# Nanobody substitutions against an acyl carrier protein

The target is an acyl carrier protein from Bacillota: MNFEEKIISIIKNNTEGKNKDVTISTDIRKDLGIDSFDSLMVITALEDEFSIYIPDTDFEGINTVSDIIRLLLEKYPDLGEKSYD

The starting nanobody, numbered sequentially along its chain: QVQLQESGGGLVQAGGSLRLSCAASGRISDDSIIGWFRQAPGKEREFVAAILWGDGRAKYVDSVKGRFTISRDNSKNTVYLEMNSLKPEDTAVYYCGAAKNPLEFRFKASAIDYWGQGTQVTVSS

Co-folded model of the target and the binder:
Amino acid sequence: MNFEEKIISIIKNNTEGKNKDVTISTDIRKDLGIDSFDSLMVITALEDEFSIYIPDTDFEGINTVSDIIRLLLEKYPDLGEKSYD
Amino acid sequence: QVQLQESGGGLVQAGGSLRLSCAASGRISDDSIIGWFRQAPGKEREFVAAILWGDGRAKYVDSVKGRFTISRDNSKNTVYLEMNSLKPEDTAVYYCGAAKNPLEFRFKASAIDYWGQGTQVTVSS
């Protein structure tokens, strides 16, 4: 799968999104109901999958899946060029 | 800074139950996160469950969902892990742990700064 699809998969597996349509426009707080405690699970999963570090302060401004994609590609542009399982 | 002490481990048959305790010394703030981790022989210490002190919300590793319950008691400064429907695969030393900065907590052992001494859980078939 591509990078965008992999991010959506991680979010679905680590939030209330398992039974919902999750897209790049999905707001993880408003649409999926996560708060700062819940977001630590998403951050952990992203860090583990991509072997990266995501400061909590960077994640505080994140609302949509597209915001997550933009944050990660800004710091780690090579992630967008890979294929994922 | 916090000191943590686990207790309540033991030998139990498969399908049985145990309740572990993690007593904390010192003040625990509402944003503190305390987790249970376990280490089987020859394996790395892995995340089991964590609780947000202030409101009692919890997260679990998938393999224990529906079987384990983490909770806390403010008056006793203690976190509990109720383990039901135990399996031989649950055999491990169980540790409670916390990050020095709650914002740096992650659901993995490498993020933990303060550990208890551990309590052995052995599940026989």

All structures and binding outcomes here are computed predictions, not measurements.

## CDR2 and CDR3

What does Arg57→His + Glu104→Lys do to the starting nanobody?

Result: The candidate ranks worse than the start. Arg57 in CDR2 forms salt bridges with target Asp35 and Asp38 and lies against target Phe37, while Glu104 in CDR3 only grazes the target. Shorter, mostly neutral histidine may give up that charge pairing, but the candidate cannot be placed reliably.

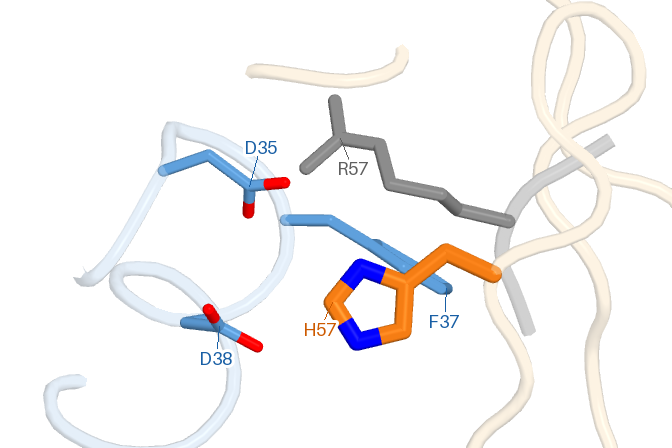
Arg57→His beside target Asp35, Phe37 and Asp38, with the old side chain gray, the new one orange and target residues blue. Dashes in these pictures mark polar contacts in a single prediction; some don't hold up in repeat predictions, and the text doesn't count them.

How does Leu52→Phe + Phe107→Asn fare?

Result: It scores far below the start, with no trustworthy pose. Leu52 in CDR2 rests on target Phe37, and Phe107 in CDR3 covers target Phe37, Leu40, Met41 and Thr44. Small, polar asparagine probably suits that largely nonpolar patch poorly.

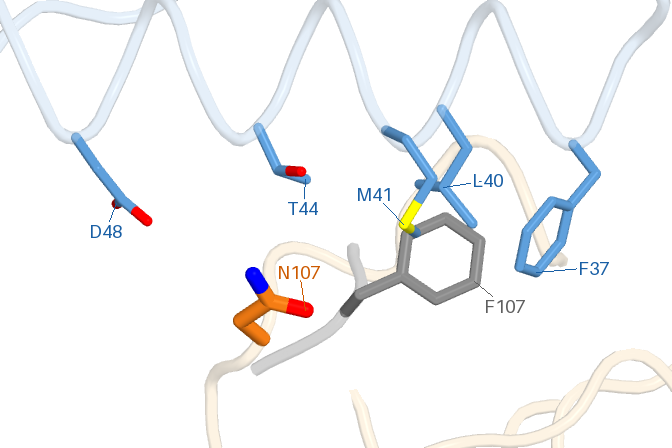
Phe107→Asn with target Phe37, Leu40, Met41 and Thr44.

What about Leu52→Phe + Arg57→His?

Result: Predicted affinity is far lower. Both original residues touch target Phe37, so a bulkier neighbour combined with lost charge could unsettle CDR2. The pose is too uncertain to confirm this.

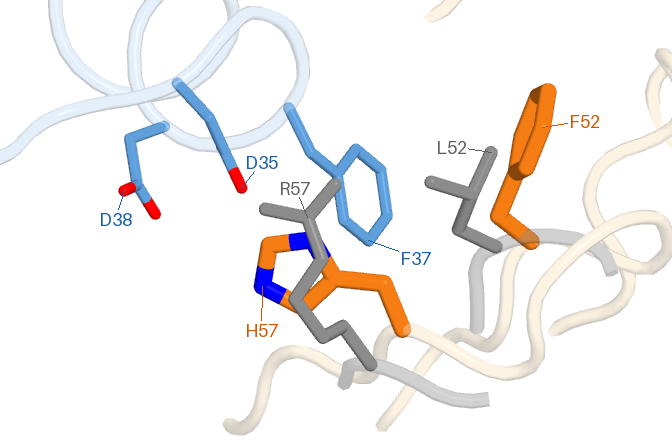
Arg57→His and Leu52→Phe near target Asp35, Phe37 and Asp38.

## The middle of CDR3 and its neighbours

What happens with Leu103→Tyr + Phe107→Leu?

Result: This candidate is expected to be a stronger binder and becomes the running best. Leu103 only skims the target, whereas Tyr103 settles against target Asp35 and Ser36. Leu107 keeps target Leu40 and Thr44 but leaves Phe37 and Met41.

The pose shifts, bringing the binder's Asp31 and Ile33 in CDR1 onto target Ser36, while its Arg106 and Lys108 lose salt bridges to target Glu47 and Asp48, respectively. The new contacts apparently outweigh the losses.

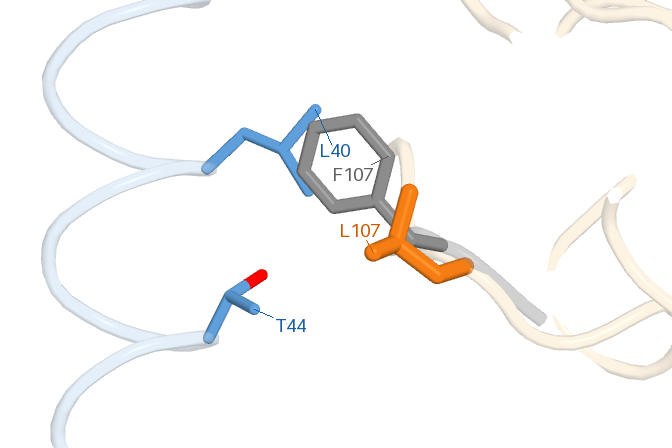
Phe107→Leu with target Leu40 and Thr44, the old binder overlaid on the new pose.

How does Leu52→Arg + Pro102→Glu + Tyr103→Arg + Leu107→Phe compare?

Result: It ranks better and takes over as the running best. Arg52 keeps the contact with target Phe37 and adds a salt bridge to Asp35. Arg103 pairs with target Asp56 and Glu60, Glu102 makes little contact, and the restored Phe107 covers its original patch.

The pose moves again, losing the new CDR1 contacts but returning the binder's Lys59 to target Phe37 and Asp38. Positive charge plausibly suits this acidic surface, though no single substitution can be credited.

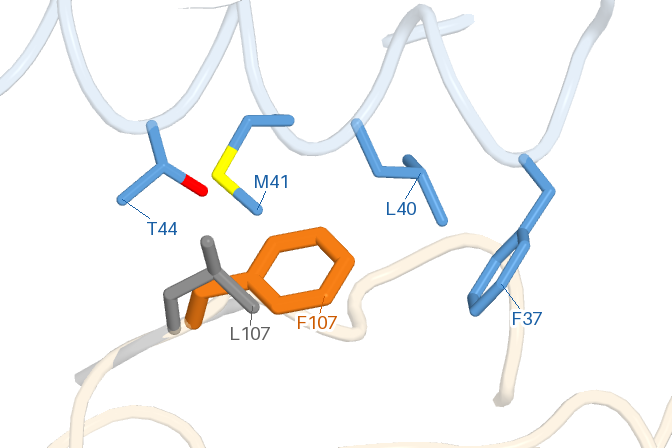
Leu107→Phe with target Phe37, Leu40, Met41 and Thr44, the old binder overlaid on the new pose.

## Around the target's acidic residues

What follows from Ile51→Trp + Arg57→His + Arg106→Leu + Lys108→His?

Result: A large predicted loss, with no dependable placement. Arg106 pairs with target Glu47 and hydrogen-bonds to the backbone of target Ile54, neither of which a leucine side chain can do. Lys108 pairs with target Asp48, and Ile51 hardly reaches the target. Removing so much positive charge is a likely cause.

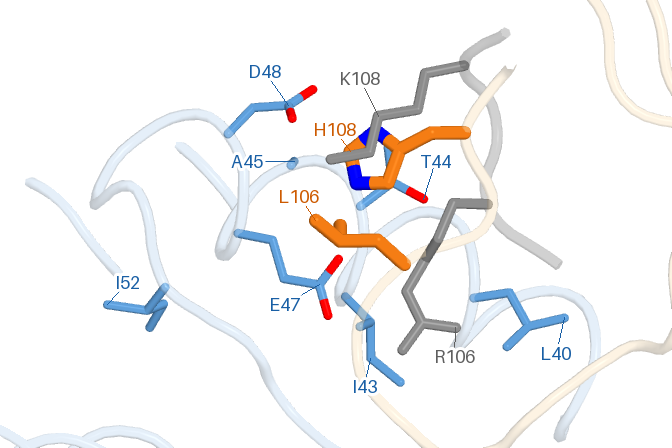
Arg106→Leu and Lys108→His near target Thr44, Glu47 and Asp48, overlaid on the earlier pose.

How does Ile34→Met + Arg103→Ile + Arg106→Lys + Phe107→Tyr do?

Result: It ranks far worse, and its position on the target is unresolved. Ile34 has no stable contact to lose, but isoleucine cannot reproduce Arg103's salt bridges. Lysine keeps Arg106's charge with fewer hydrogen-bonding options, and tyrosine brings a hydroxyl to Phe107's nonpolar patch. Any of these could contribute.

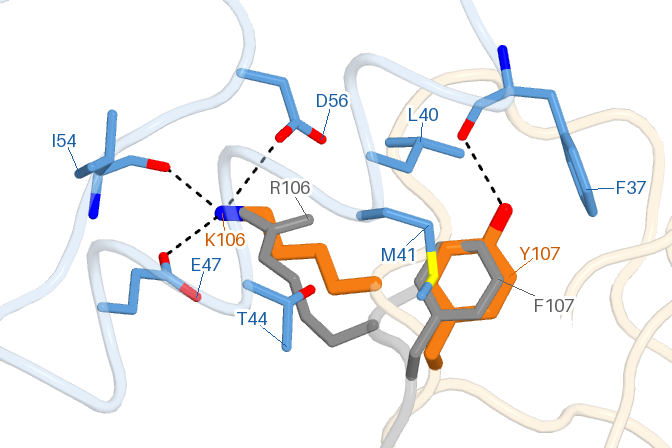
Arg106→Lys and Phe107→Tyr with target Phe37, Leu40, Met41, Thr44, Glu47 and Ile54.

And Ala50→Thr + Arg57→Ile + Arg103→Pro + Lys108→Gln?

Result: The candidate is expected to be a much weaker binder, and no convincing complex emerges. Ala50 is peripheral, but the other original residues all form salt bridges with the target. Their neutral replacements cannot, and proline may also distort CDR3.

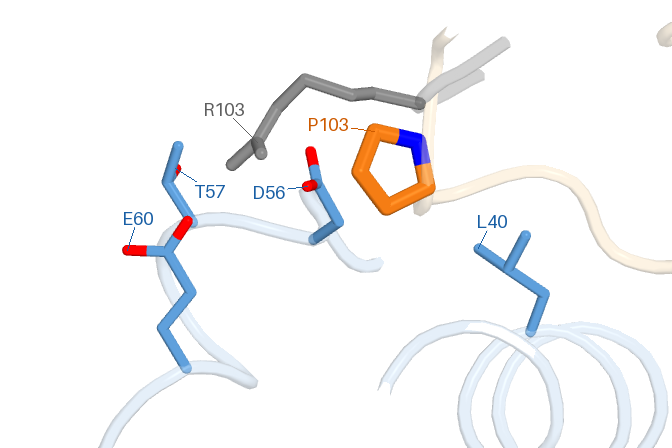
Arg103→Pro near target Leu40, Asp56 and Glu60, overlaid on the earlier pose.

What is the effect of Arg57→His + Ala99→Pro + Asn101→Asp + Lys108→Arg?

Result: Predicted affinity is higher, making this the running best. Where Lys108 pairs only with target Asp48, Arg108 also reaches Glu47 and the backbone of Thr44, probably thanks to its broad guanidinium group. His57 trades salt bridges for packing and a hydrogen bond with target Asp38, and stays on Phe37.

Pro99 and Asp101 have no lasting target contact but may shape CDR3, where Phe105 now meets target Leu40 and Arg103 eases off target Asp56. Since His57 also appears in losing candidates, its value may depend on its companions.

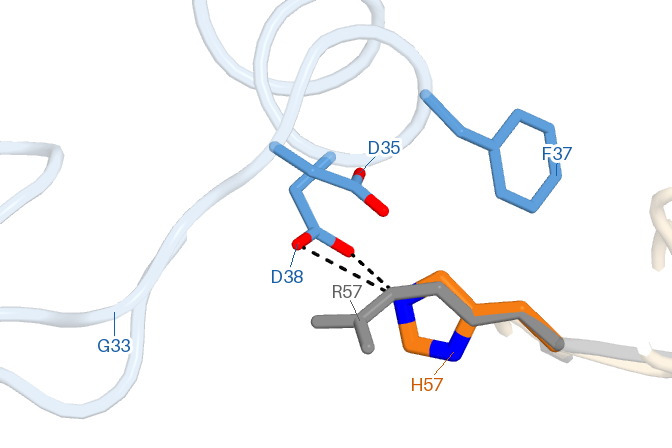
Arg57→His with target Asp35, Phe37 and Asp38.

## The loops around the target's helical face

How does Ser29→Asp + Ile33→Thr + His57→Arg + Glu104→Tyr perform?

Result: It scores far below the running best, although Arg57 recovers its salt bridges. Unlike Ile33, Thr33 scarcely meets target Phe37, and Tyr104 replaces a hydrogen bond to target Tyr53 with packing. Position 29 stays out of contact, and the binder's Phe105 leaves target Leu40. Thinner nonpolar contact may be the cost.

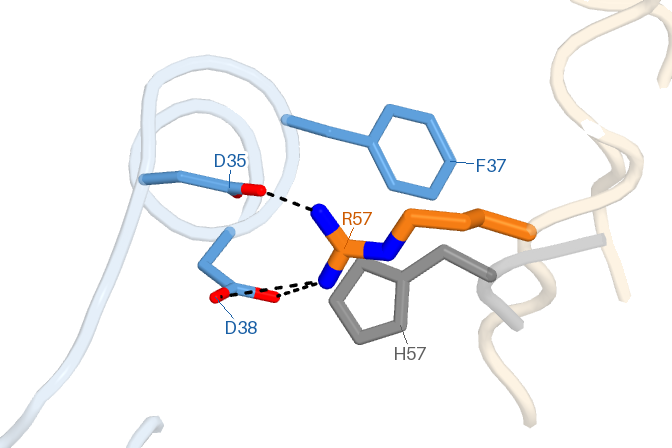
His57→Arg beside target Asp35, Phe37 and Asp38.

What does His57→Arg + Arg108→Ser do?

Result: Predicted affinity drops sharply. Arg57 forms a salt bridge with target Asp38, but short, neutral Ser108 loses Arg108's links to target Thr44, Glu47 and Asp48. Phe105 again slips off target Leu40. The lost charge at 108 is the likeliest cause, though it is not tested alone.

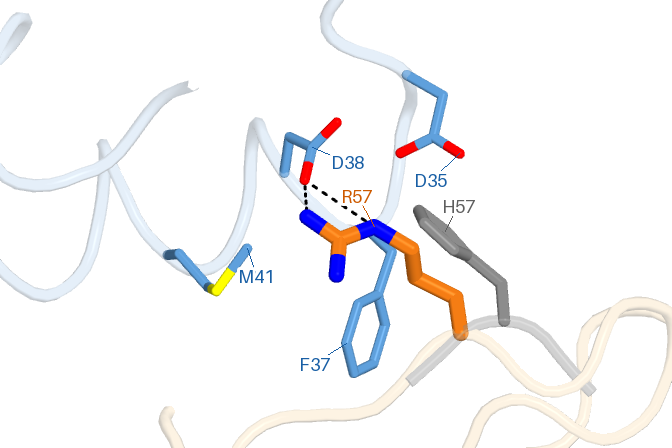
His57→Arg with target Asp35, Phe37, Asp38 and Met41.

Where does Phe105→Ser + Phe107→Trp rank?

Result: Far below the running best. Ser105 all but loses target Leu40. Trp107 keeps the backbone hydrogen bond to target Thr44 but no longer packs against that residue, and the binder's His57 and Lys59 lose some packing too. The larger ring may fit less snugly.

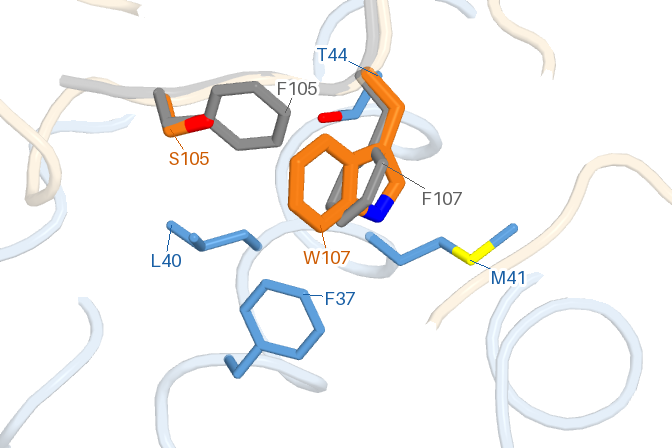
Phe107→Trp and Phe105→Ser with target Phe37, Leu40, Met41 and Thr44.

What comes of His57→Arg + Phe105→Lys + Arg106→Phe + Arg108→Ser?

Result: A large predicted loss, without a credible pose. The arginines that pair with target Glu47 and Asp48 are gone, and a charged lysine replaces the ring on target Leu40. This probably mismatches both the acidic and the nonpolar surface.

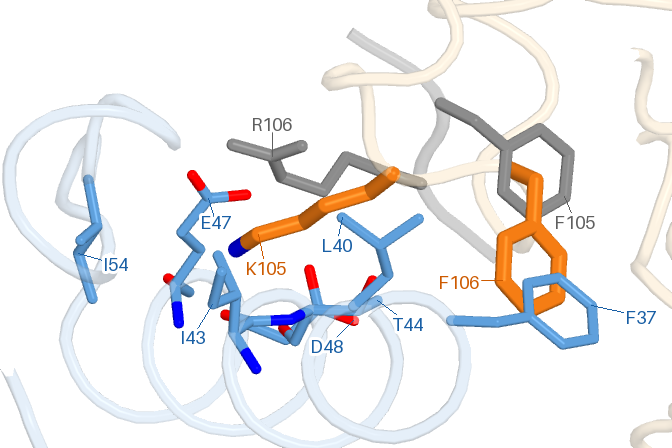
Arg106→Phe and Phe105→Lys near target Leu40, Ile43, Thr44 and Glu47, overlaid on the earlier pose.

How does Arg52→Leu + His57→Arg + Glu102→Pro + Arg103→Leu fare?

Result: It ranks far worse. Leu52 holds target Phe37 but loses the salt bridge to Asp35, which Arg57 now supplies. Positions 102 and 103 touch only lightly before and after. The contacts do not explain so large a drop, though reduced attraction to the acidic target may contribute.

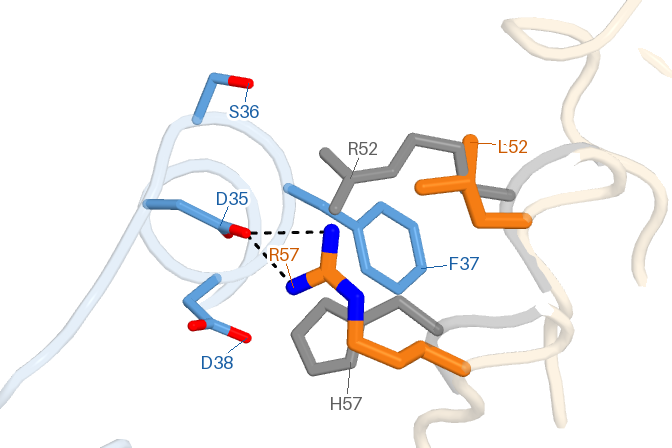
His57→Arg and Arg52→Leu with target Asp35, Ser36, Phe37 and Asp38.

What about Ile33→Thr + His57→Arg + Asp101→Ser + Arg103→Ile?

Result: It is expected to bind much more weakly. Thr33 still meets target Phe37, Arg57 regains its salt bridges, position 101 stays out of contact and position 103 remains marginal. The contacts offer no clear reason for the loss.

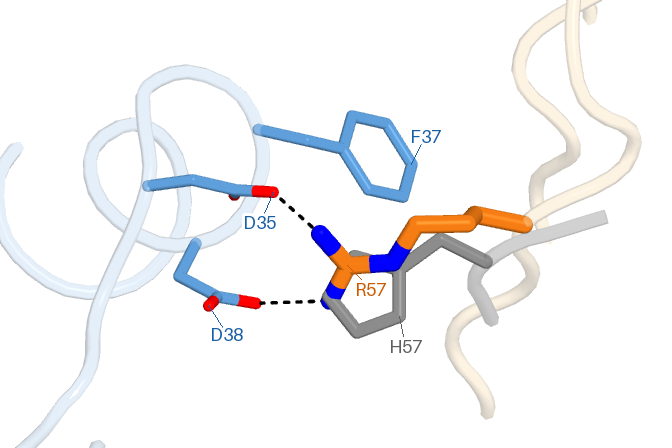
His57→Arg near target Asp35, Phe37 and Asp38.

## The surface around target Phe37 and Met41

What happens with Ala58→Gly + Lys59→Ile + Phe105→Leu + Phe107→Val?

Result: The candidate scores far below the running best. Gly58 stays peripheral and Leu105 keeps target Leu40. Ile59 retains target Phe37 and Met41 but loses Lys59's salt bridge to Asp38, while Val107 falls short of Phe37. Because Leu107 also leaves Phe37 in an earlier winning candidate, that loss alone may not explain this one.

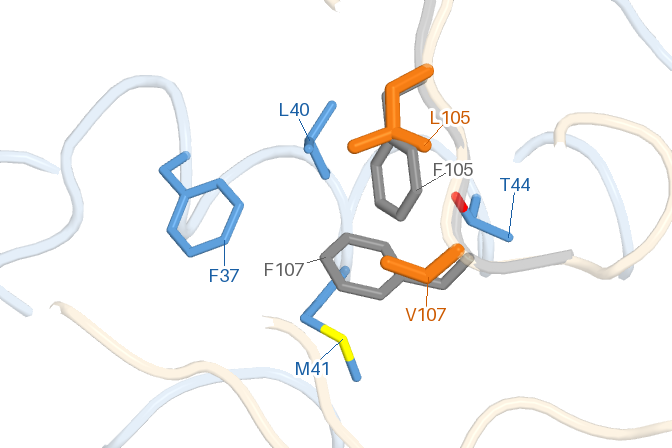
Phe107→Val and Phe105→Leu with target Phe37, Leu40, Met41 and Thr44.

How does Arg52→Phe + Ala58→Ser + Lys59→Ile + Arg108→Gly compare?

Result: Predicted affinity is far lower, and the binding mode is uncertain. Ala58 makes little contact, but the other substitutions remove partners for target Asp35, Asp38, Glu47 and Asp48. Losing charge pairing on both flanks of the site is a plausible cause.

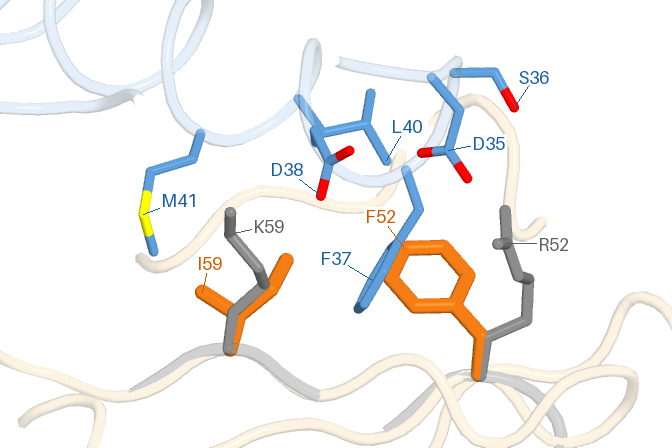
Lys59→Ile and Arg52→Phe near target Asp35, Phe37, Asp38 and Met41, overlaid on the earlier pose.

What does Arg52→Val + Phe107→Ser do?

Result: It ranks far worse. Val52 stays on target Phe37 but cannot pair with Asp35. Ser107 keeps the backbone hydrogen bond to target Thr44, yet packs only against Met41. The binder's Phe105 now reaches target Phe37 and His57 hydrogen-bonds to target Asp35, apparently without making up the difference.

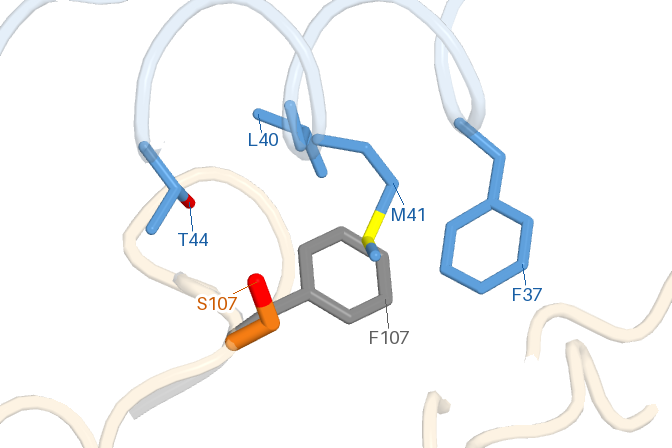
Phe107→Ser with target Phe37, Leu40, Met41 and Thr44.

## What the target wants from a binder

The best design overall carries Leu52→Arg + Arg57→His + Ala99→Pro + Asn101→Asp + Pro102→Glu + Leu103→Arg + Lys108→Arg. It ranks far better than the start and has a confidently predicted interface.

Its sequence is: QVQLQESGGGLVQAGGSLRLSCAASGRISDDSIIGWFRQAPGKEREFVAAIRWGDGHAKYVDSVKGRFTISRDNSKNTVYLEMNSLKPEDTAVYYCGAPKDEREFRFRASAIDYWGQGTQVTVSS

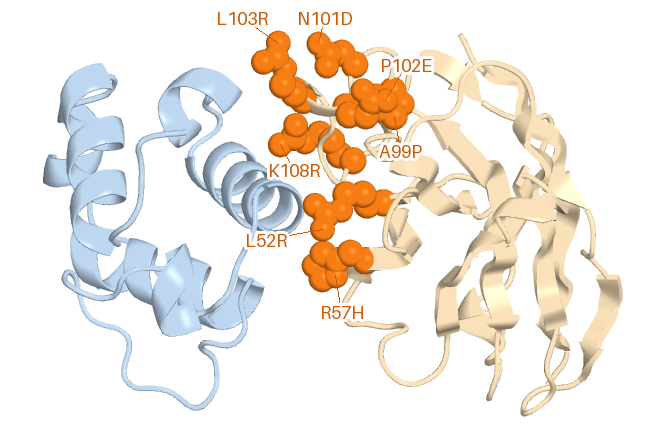
The final complex, with the target pale blue, the binder pale orange and side chains that differ from the start as orange spheres.

The predictions favor a nonpolar centre flanked by positive charge, although every candidate combines substitutions, so individual preferences are inferred. In the centre, the binder's Phe107 covers target Phe37, Leu40, Met41 and Thr44, supported by Ile33 on Phe37 and Phe105 on Leu40. Leucine is also tolerated at 107, in a shifted pose.

On one flank, the predictions favor Arg52 for target Asp35 and Lys59 for target Asp38, with His57 hydrogen-bonding to Asp38 in this setting. On the other, they favor Arg106 and Arg108, which between them reach target Glu47, Asp48 and nearby backbone. The binder's Glu104 adds a hydrogen bond to target Tyr53.

Candidates fare poorly when they remove the positive charge at 52, 59, 106 or 108, put polar side chains at 33 or 105, or give 107 a small, polar or oversized one.